Q: The target is a recombinase family protein from Streptomyces.

Target sequence: MTEQVHGYMRAYPGTPDDEIEADQERMRAWAVGRGWELVEVHEETAEGSLAALDELVEALGRTGARSVLVPSFQHLGTNLVLQAHLVDHLLWTRGAEVHSVGAPR

Starting nanobody, numbered sequentially: QVQLVESGGGSAQPGGSLRLSCAVSGSEGGIYTSGWFRQAPGKQRELVARIIDPNGSTNYADSVKGRFTISRDNGWNTVYLQSNSLKPEDSAVYYCNVLVIVVPEGEVVIYWGQGTQVTVSS

The two are predicted to dock like this:
Amino acid sequence: MTEQVHGYMRAYPGTPDDEIEADQERMRAWAVGRGWELVEVHEETAEGSLAALDELVEALGRTGARSVLVPSFQHLGTNLVLQAHLVDHLLWTRGAEVHSVGAPR
Amino acid sequence: QVQLVESGGGSAQPGGSLRLSCAVSGSEGGIYTSGWFRQAPGKQRELVARIIDPNGSTNYADSVKGRFTISRDNGWNTVYLQSNSLKPEDSAVYYCNVLVIVVPEGEVVIYWGQGTQVTVSS
């Protein structure tokens, strides 16, 4: 059974399309390199919104996936405490670990 | 290198108690959250308890609330799980984890222990 994973990223207005595509491809490549299936990428399209994070939490409940990919932890927030809070939130609500595909492994 | 060493597992009779310990070494950044998960044969790993280091807030799974207590020793970087009124359904491998903010990279990493077995006789 192939491990299923979800992606989460910011795609705010004004972000160049090639930057968005590069982030998406980096997450896909990271998943492929581990034999995992990237089933959905949840994109925040409005600054300050957590709507896509809410969708991610619901989707994790549906799929039972236990991993989330991000292009970098900056996509979860601008400061480390917020990033840690959201990583902790996903772990305790869905048992899901967050992996940064742009960070040292 | 962050390393987590669990201890304190073993066998107990129903109604008994065990104290699990998780010694954390080598963290390069601050521990943000510490916790315990468990996994019984044929089941998914489930959360048991967590403690948020900055403010000491705790959370527990409903199945252990009132029976288990998570705590930490600030001077020794050790996380404890006091497990009282044990039941056969508490039998599992117990894993500790820590969520660490790693400097200077500014990254968030979760580290897991290798697990300690708890067996409560039926």

A: All structures and binding effects here come from computer prediction, not laboratory measurement.

Q: What does G106I do in the binder's CDR3?

A: G106 grazes the target's L80 and Q83. The predicted effect is negative. Isoleucine packs against L80, but may restrict a loop that needs to bend.

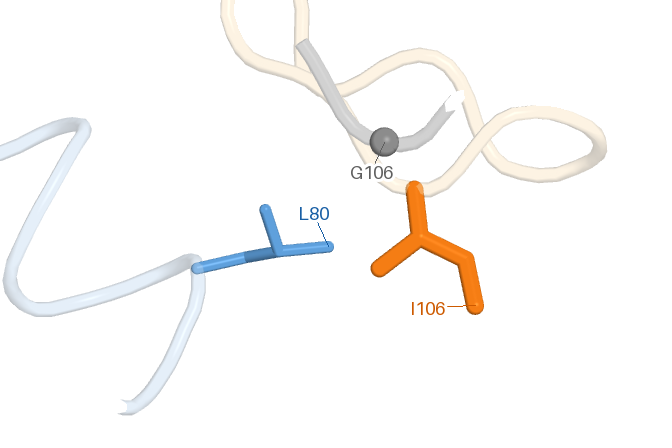
G106I beside target L80, with old side chains gray, new ones orange and target residues blue. Each close-up shows one of several predicted models, with close polar atoms joined by dashes; the text goes by what most predictions agree on, which may be fewer bonds.

Q: What about Y32H with T33V, in CDR1?

A: Y32 rests on target A84 and H85, while T33 packs against and hydrogen-bonds to target D88. The variant is inferior by the score. H32 keeps only A84, and V33 touches D88 but has no hydroxyl to bond with it. Either loss could matter.

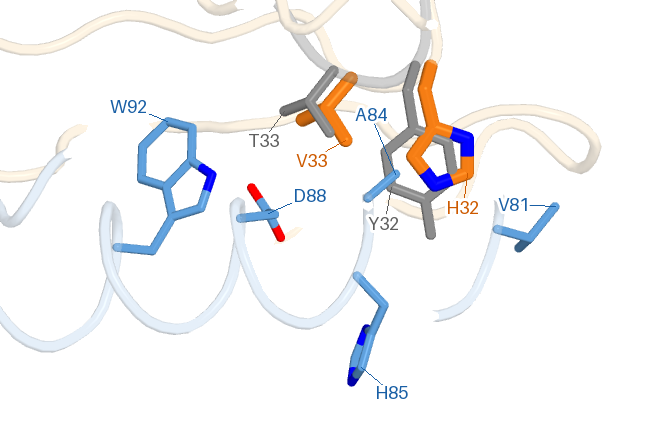
Y32H and T33V near target A84, H85 and D88.

Q: And L99Y with I110W, in CDR3?

A: L99 sits against target A84, V87 and D88, and I110 against V87. The predicted effect is strongly negative. No reliable binding arrangement emerges. Two large aromatics may crowd this helix face, though neither can be blamed individually.

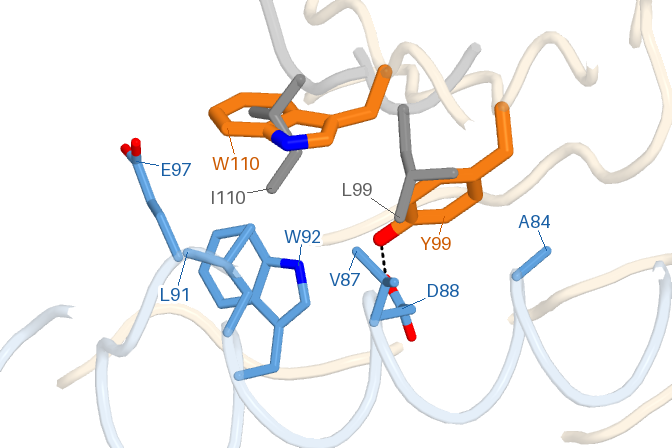
L99Y and I110W near target A84, V87, D88 and L91.

Q: How does Y32A fare alongside I101L?

A: Y32 covers target A84 and H85, and CDR3's I101 meets L80 and A84. By the score, this variant is far inferior. Its placement is uncertain. Removing a ring while reshaping a neighbouring contact may undermine the fit around A84.

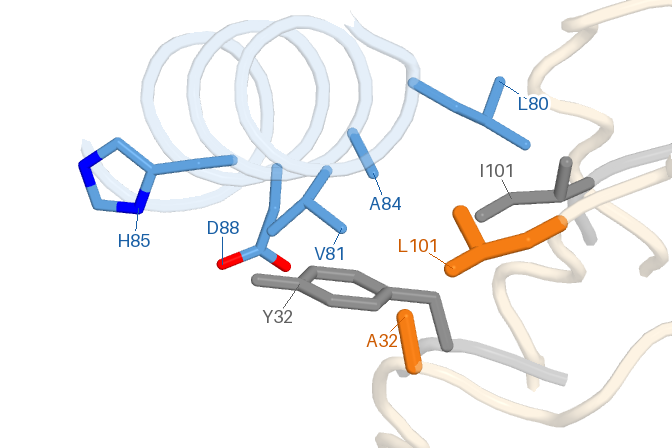
Y32A and I101L near target L80, A84 and H85.

Q: What happens with R50F in CDR2?

A: R50 packs against target D88 and W92 and forms a salt bridge with D88. The substitution has a large negative predicted effect. The binder has no dependable position, probably because phenylalanine cannot supply the positive charge that pairs with D88.

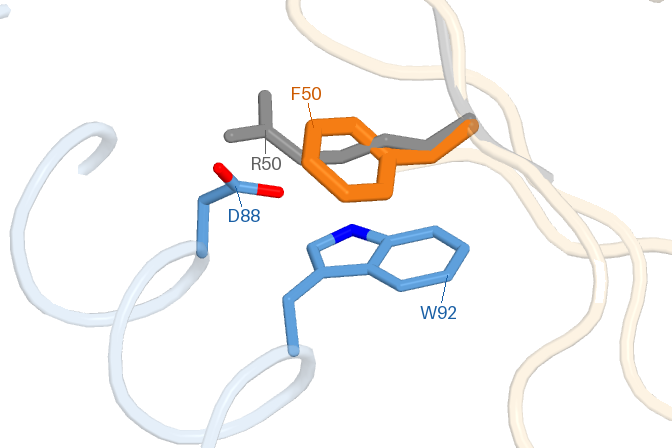
R50F, laid onto the earlier design's pose, beside target D88 and W92.

Q: What does T33S change?

A: T33 both packs against and hydrogen-bonds to target D88. The predicted effect is positive, making this variant the reference. Serine keeps the bond without the packing, suggesting that the hydroxyl is useful and threonine's methyl is a hindrance.

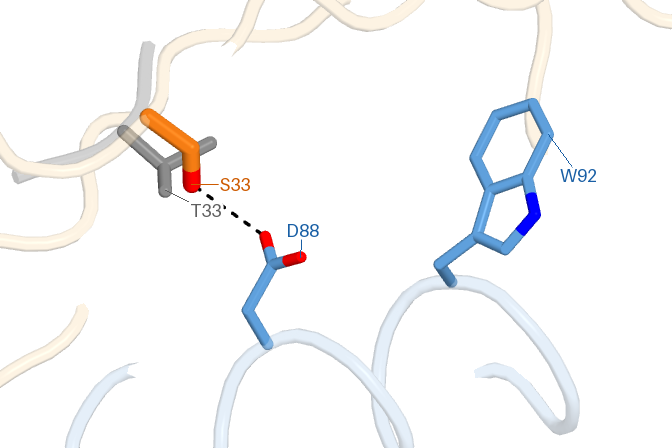
T33S near target D88 and W92.

Q: How about V102N with I110L, in CDR3?

A: V102 has no consistent target contact, while I110 now lies against target V87 and L91. The pair is superior by the score and joins the reference. N102 brushes L80, and L110 packs against L91 and E97. The binder's I101 gains target V81, while its V108 loses V87. The loop may settle more favorably, but the credit cannot be divided.

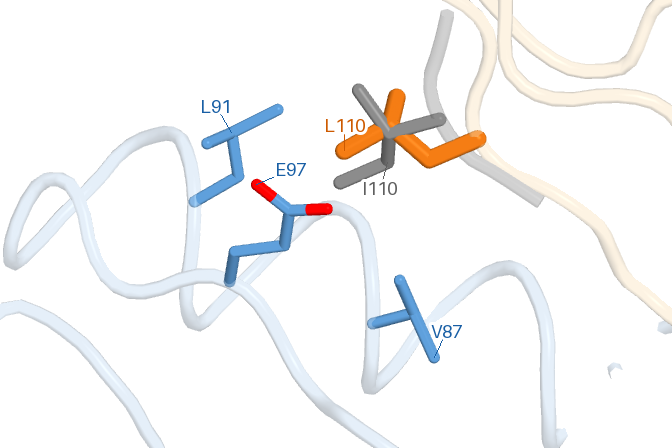
I110L near target V87, L91 and E97.

Q: Does E107D matter, in the same loop?

A: E107 only skims target L80. The predicted effect is neutral, so the reference stands. D107 skims it too, with the same charge. The binder's R45 gains a backbone hydrogen bond to target R66, without evident benefit.

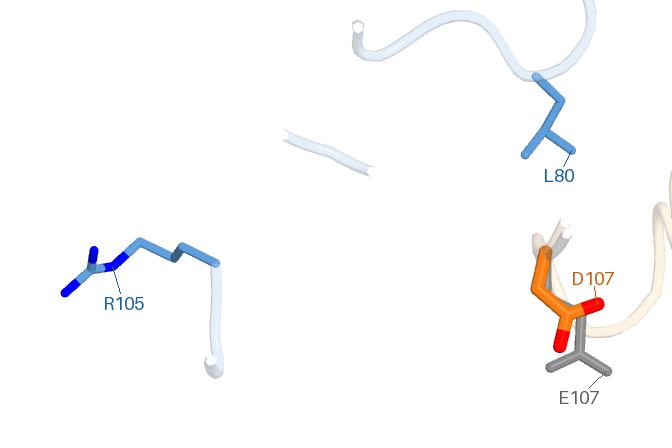
E107D near target L80 and R105.

Q: What about L99V?

A: L99 packs against target A84, V87 and D88. Valine is inferior by the score. It reaches the same residues, but with one carbon fewer may fill the space less well.

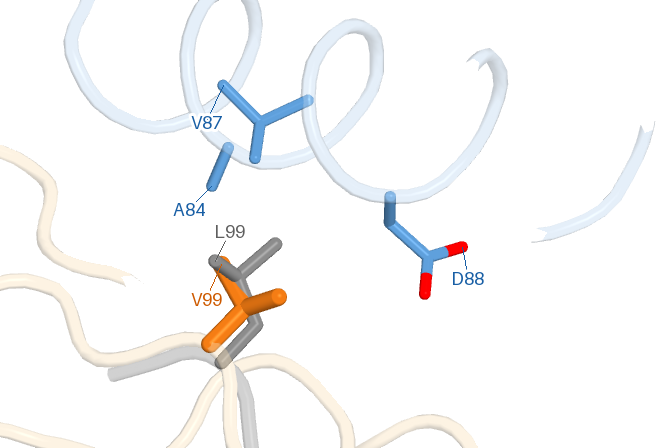
L99V against target A84, V87 and D88.

Q: And L99I?

A: The starting point is again leucine against target A84, V87 and D88. Here the predicted effect is positive, and I99 enters the reference. The partners are unchanged, so they do not explain it. Isoleucine keeps leucine's volume but branches nearer the backbone, as valine does, and the fit may need both features.

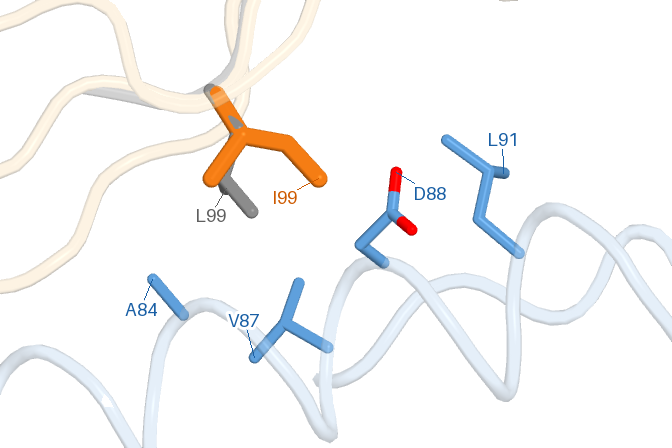
L99I near target A84, V87, D88 and L91.

Q: What comes of G106P?

A: G106 lightly touches target L80. The score makes this variant inferior to the reference. Proline, like isoleucine, packs against L80 but limits backbone shape, which may cost more than the contact returns.

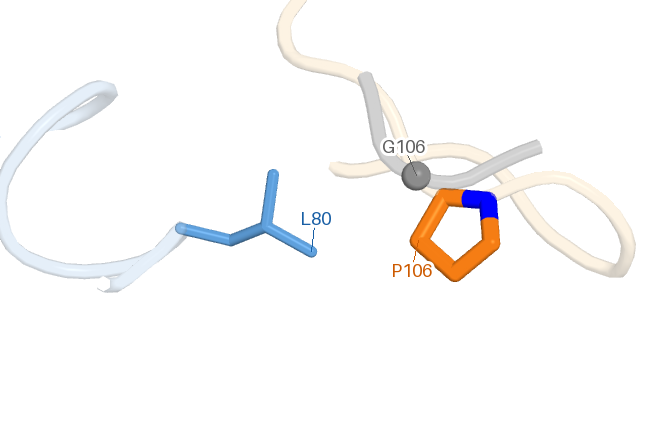
G106P beside target L80.

Q: How does V108Y fare in CDR3?

A: V108 nestles among target F73, L80, Q83 and A84. The predicted effect is sharply negative. Tyrosine lies against the target's P104 instead, the binder's V109 takes up F73 and V87, and its I101 loses A84. The ring seems too large for valine's site, forcing the loop to shift.

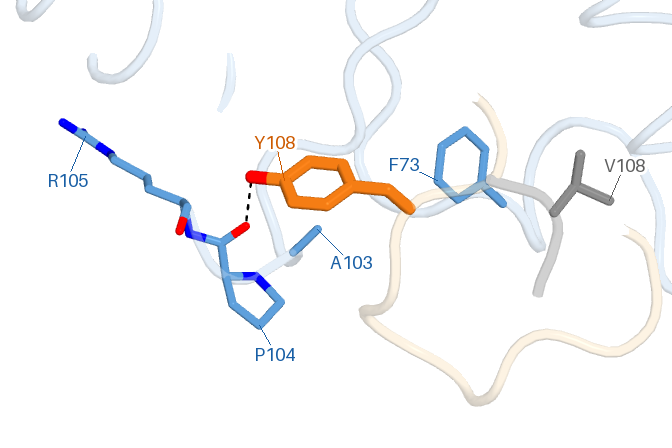
V108Y, with the old binder laid onto the new pose, near target F73 and P104.

Q: What about G106D with E107A?

A: Both original residues graze target L80. The variant is level with the reference by the score and is not kept. D106 brushes target Q74, L80 and R105, and A107 brushes L80. Such marginal contacts probably contribute little.

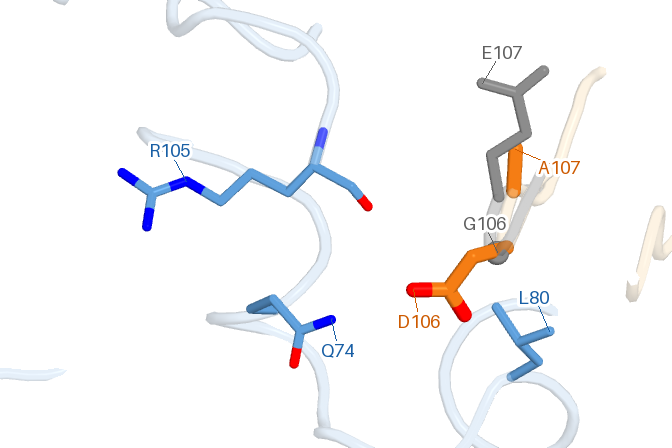
G106D and E107A near target Q74, L80 and R105.

Q: And S34A in CDR1 with I52L in CDR2?

A: S34 makes no lasting target contact, and I52 just reaches target D88. Together the substitutions have a negative predicted effect. The contacts stay the same and offer no explanation, though the binder's own packing might be disturbed.

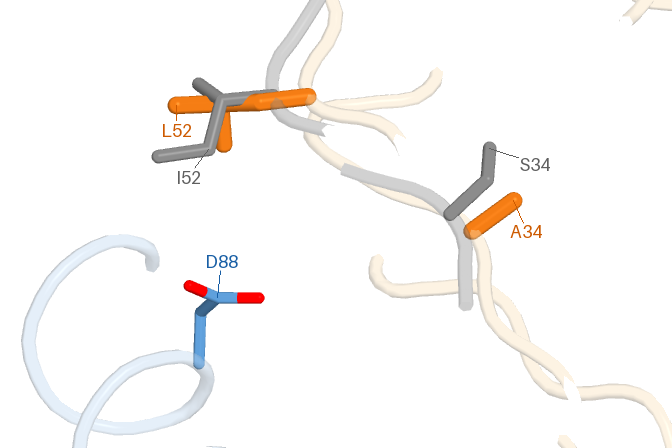
S34A and I52L, with target D88.

Q: What does P54A do in CDR2?

A: P54 has no regular contact with the target. The predicted effect is negligible, and proline stays. Alanine makes no steady contact either, so this position probably matters little to the interface.

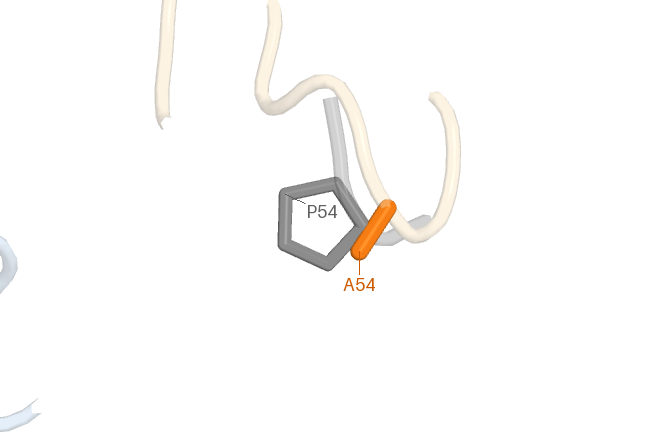
P54A, with no target residue close enough to draw.

Q: What about G106D alone?

A: G106 sits at the fringe of target L80. The score is about unchanged, so the reference remains. Aspartate also just grazes L80, and may be tolerated because it accommodates turns more readily than isoleucine or proline.

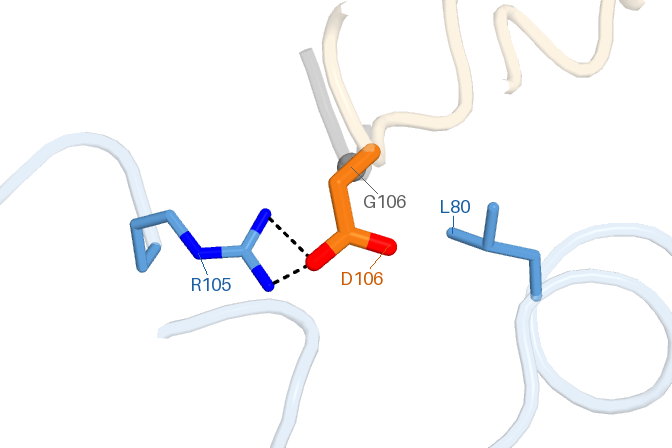
G106D near target L80 and R105.

Q: Which design is best overall?

A: The one carrying T33S, L99I, V102N and I110L. It is far superior to the start by the score, and its interface is predicted with confidence.

Final sequence: QVQLVESGGGSAQPGGSLRLSCAVSGSEGGIYSSGWFRQAPGKQRELVARIIDPNGSTNYADSVKGRFTISRDNGWNTVYLQSNSLKPEDSAVYYCNVIVINVPEGEVVLYWGQGTQVTVSS

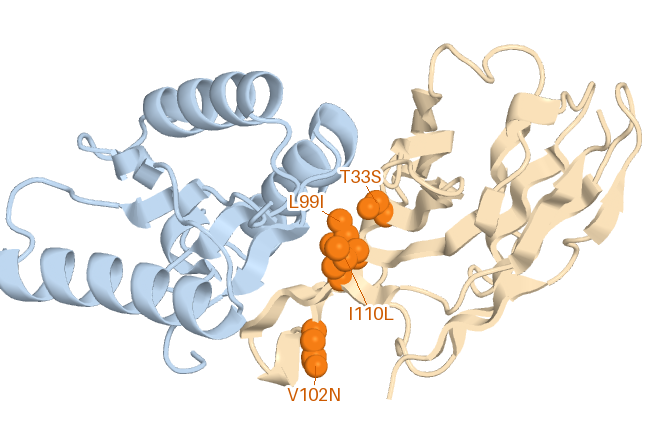
The final complex, with the target pale blue, the binder pale orange and side chains differing from the start as orange spheres.

Q: What does this target want from a binder?

A: The predictions favor polar partners for target D88, surrounded by closely fitted hydrophobic side chains. The binder's R50 supplies a positive charge and S33 a small hydroxyl, while Y32 covers target A84 and hydrogen-bonds to H85.

In CDR3 they favor aliphatic residues: I99 against target A84, V87 and D88, I101 against L80, V81 and A84, a compact V108 beside F73, and L110, adopted together with N102, against L91 and E97. The binder's F37, L47, N59 and W112 cover target L91 and W92, while its Q44, R45 and W112 make polar contacts with R66 or E97, though none of these is varied.

The predictions argue against losing the charge at binder position 50, shrinking 99 to valine, placing isoleucine or proline at 106, and introducing large aromatics at 108 or at 99 and 110 together. The paired substitutions involving Y32 also fare poorly, as does S34A with I52L.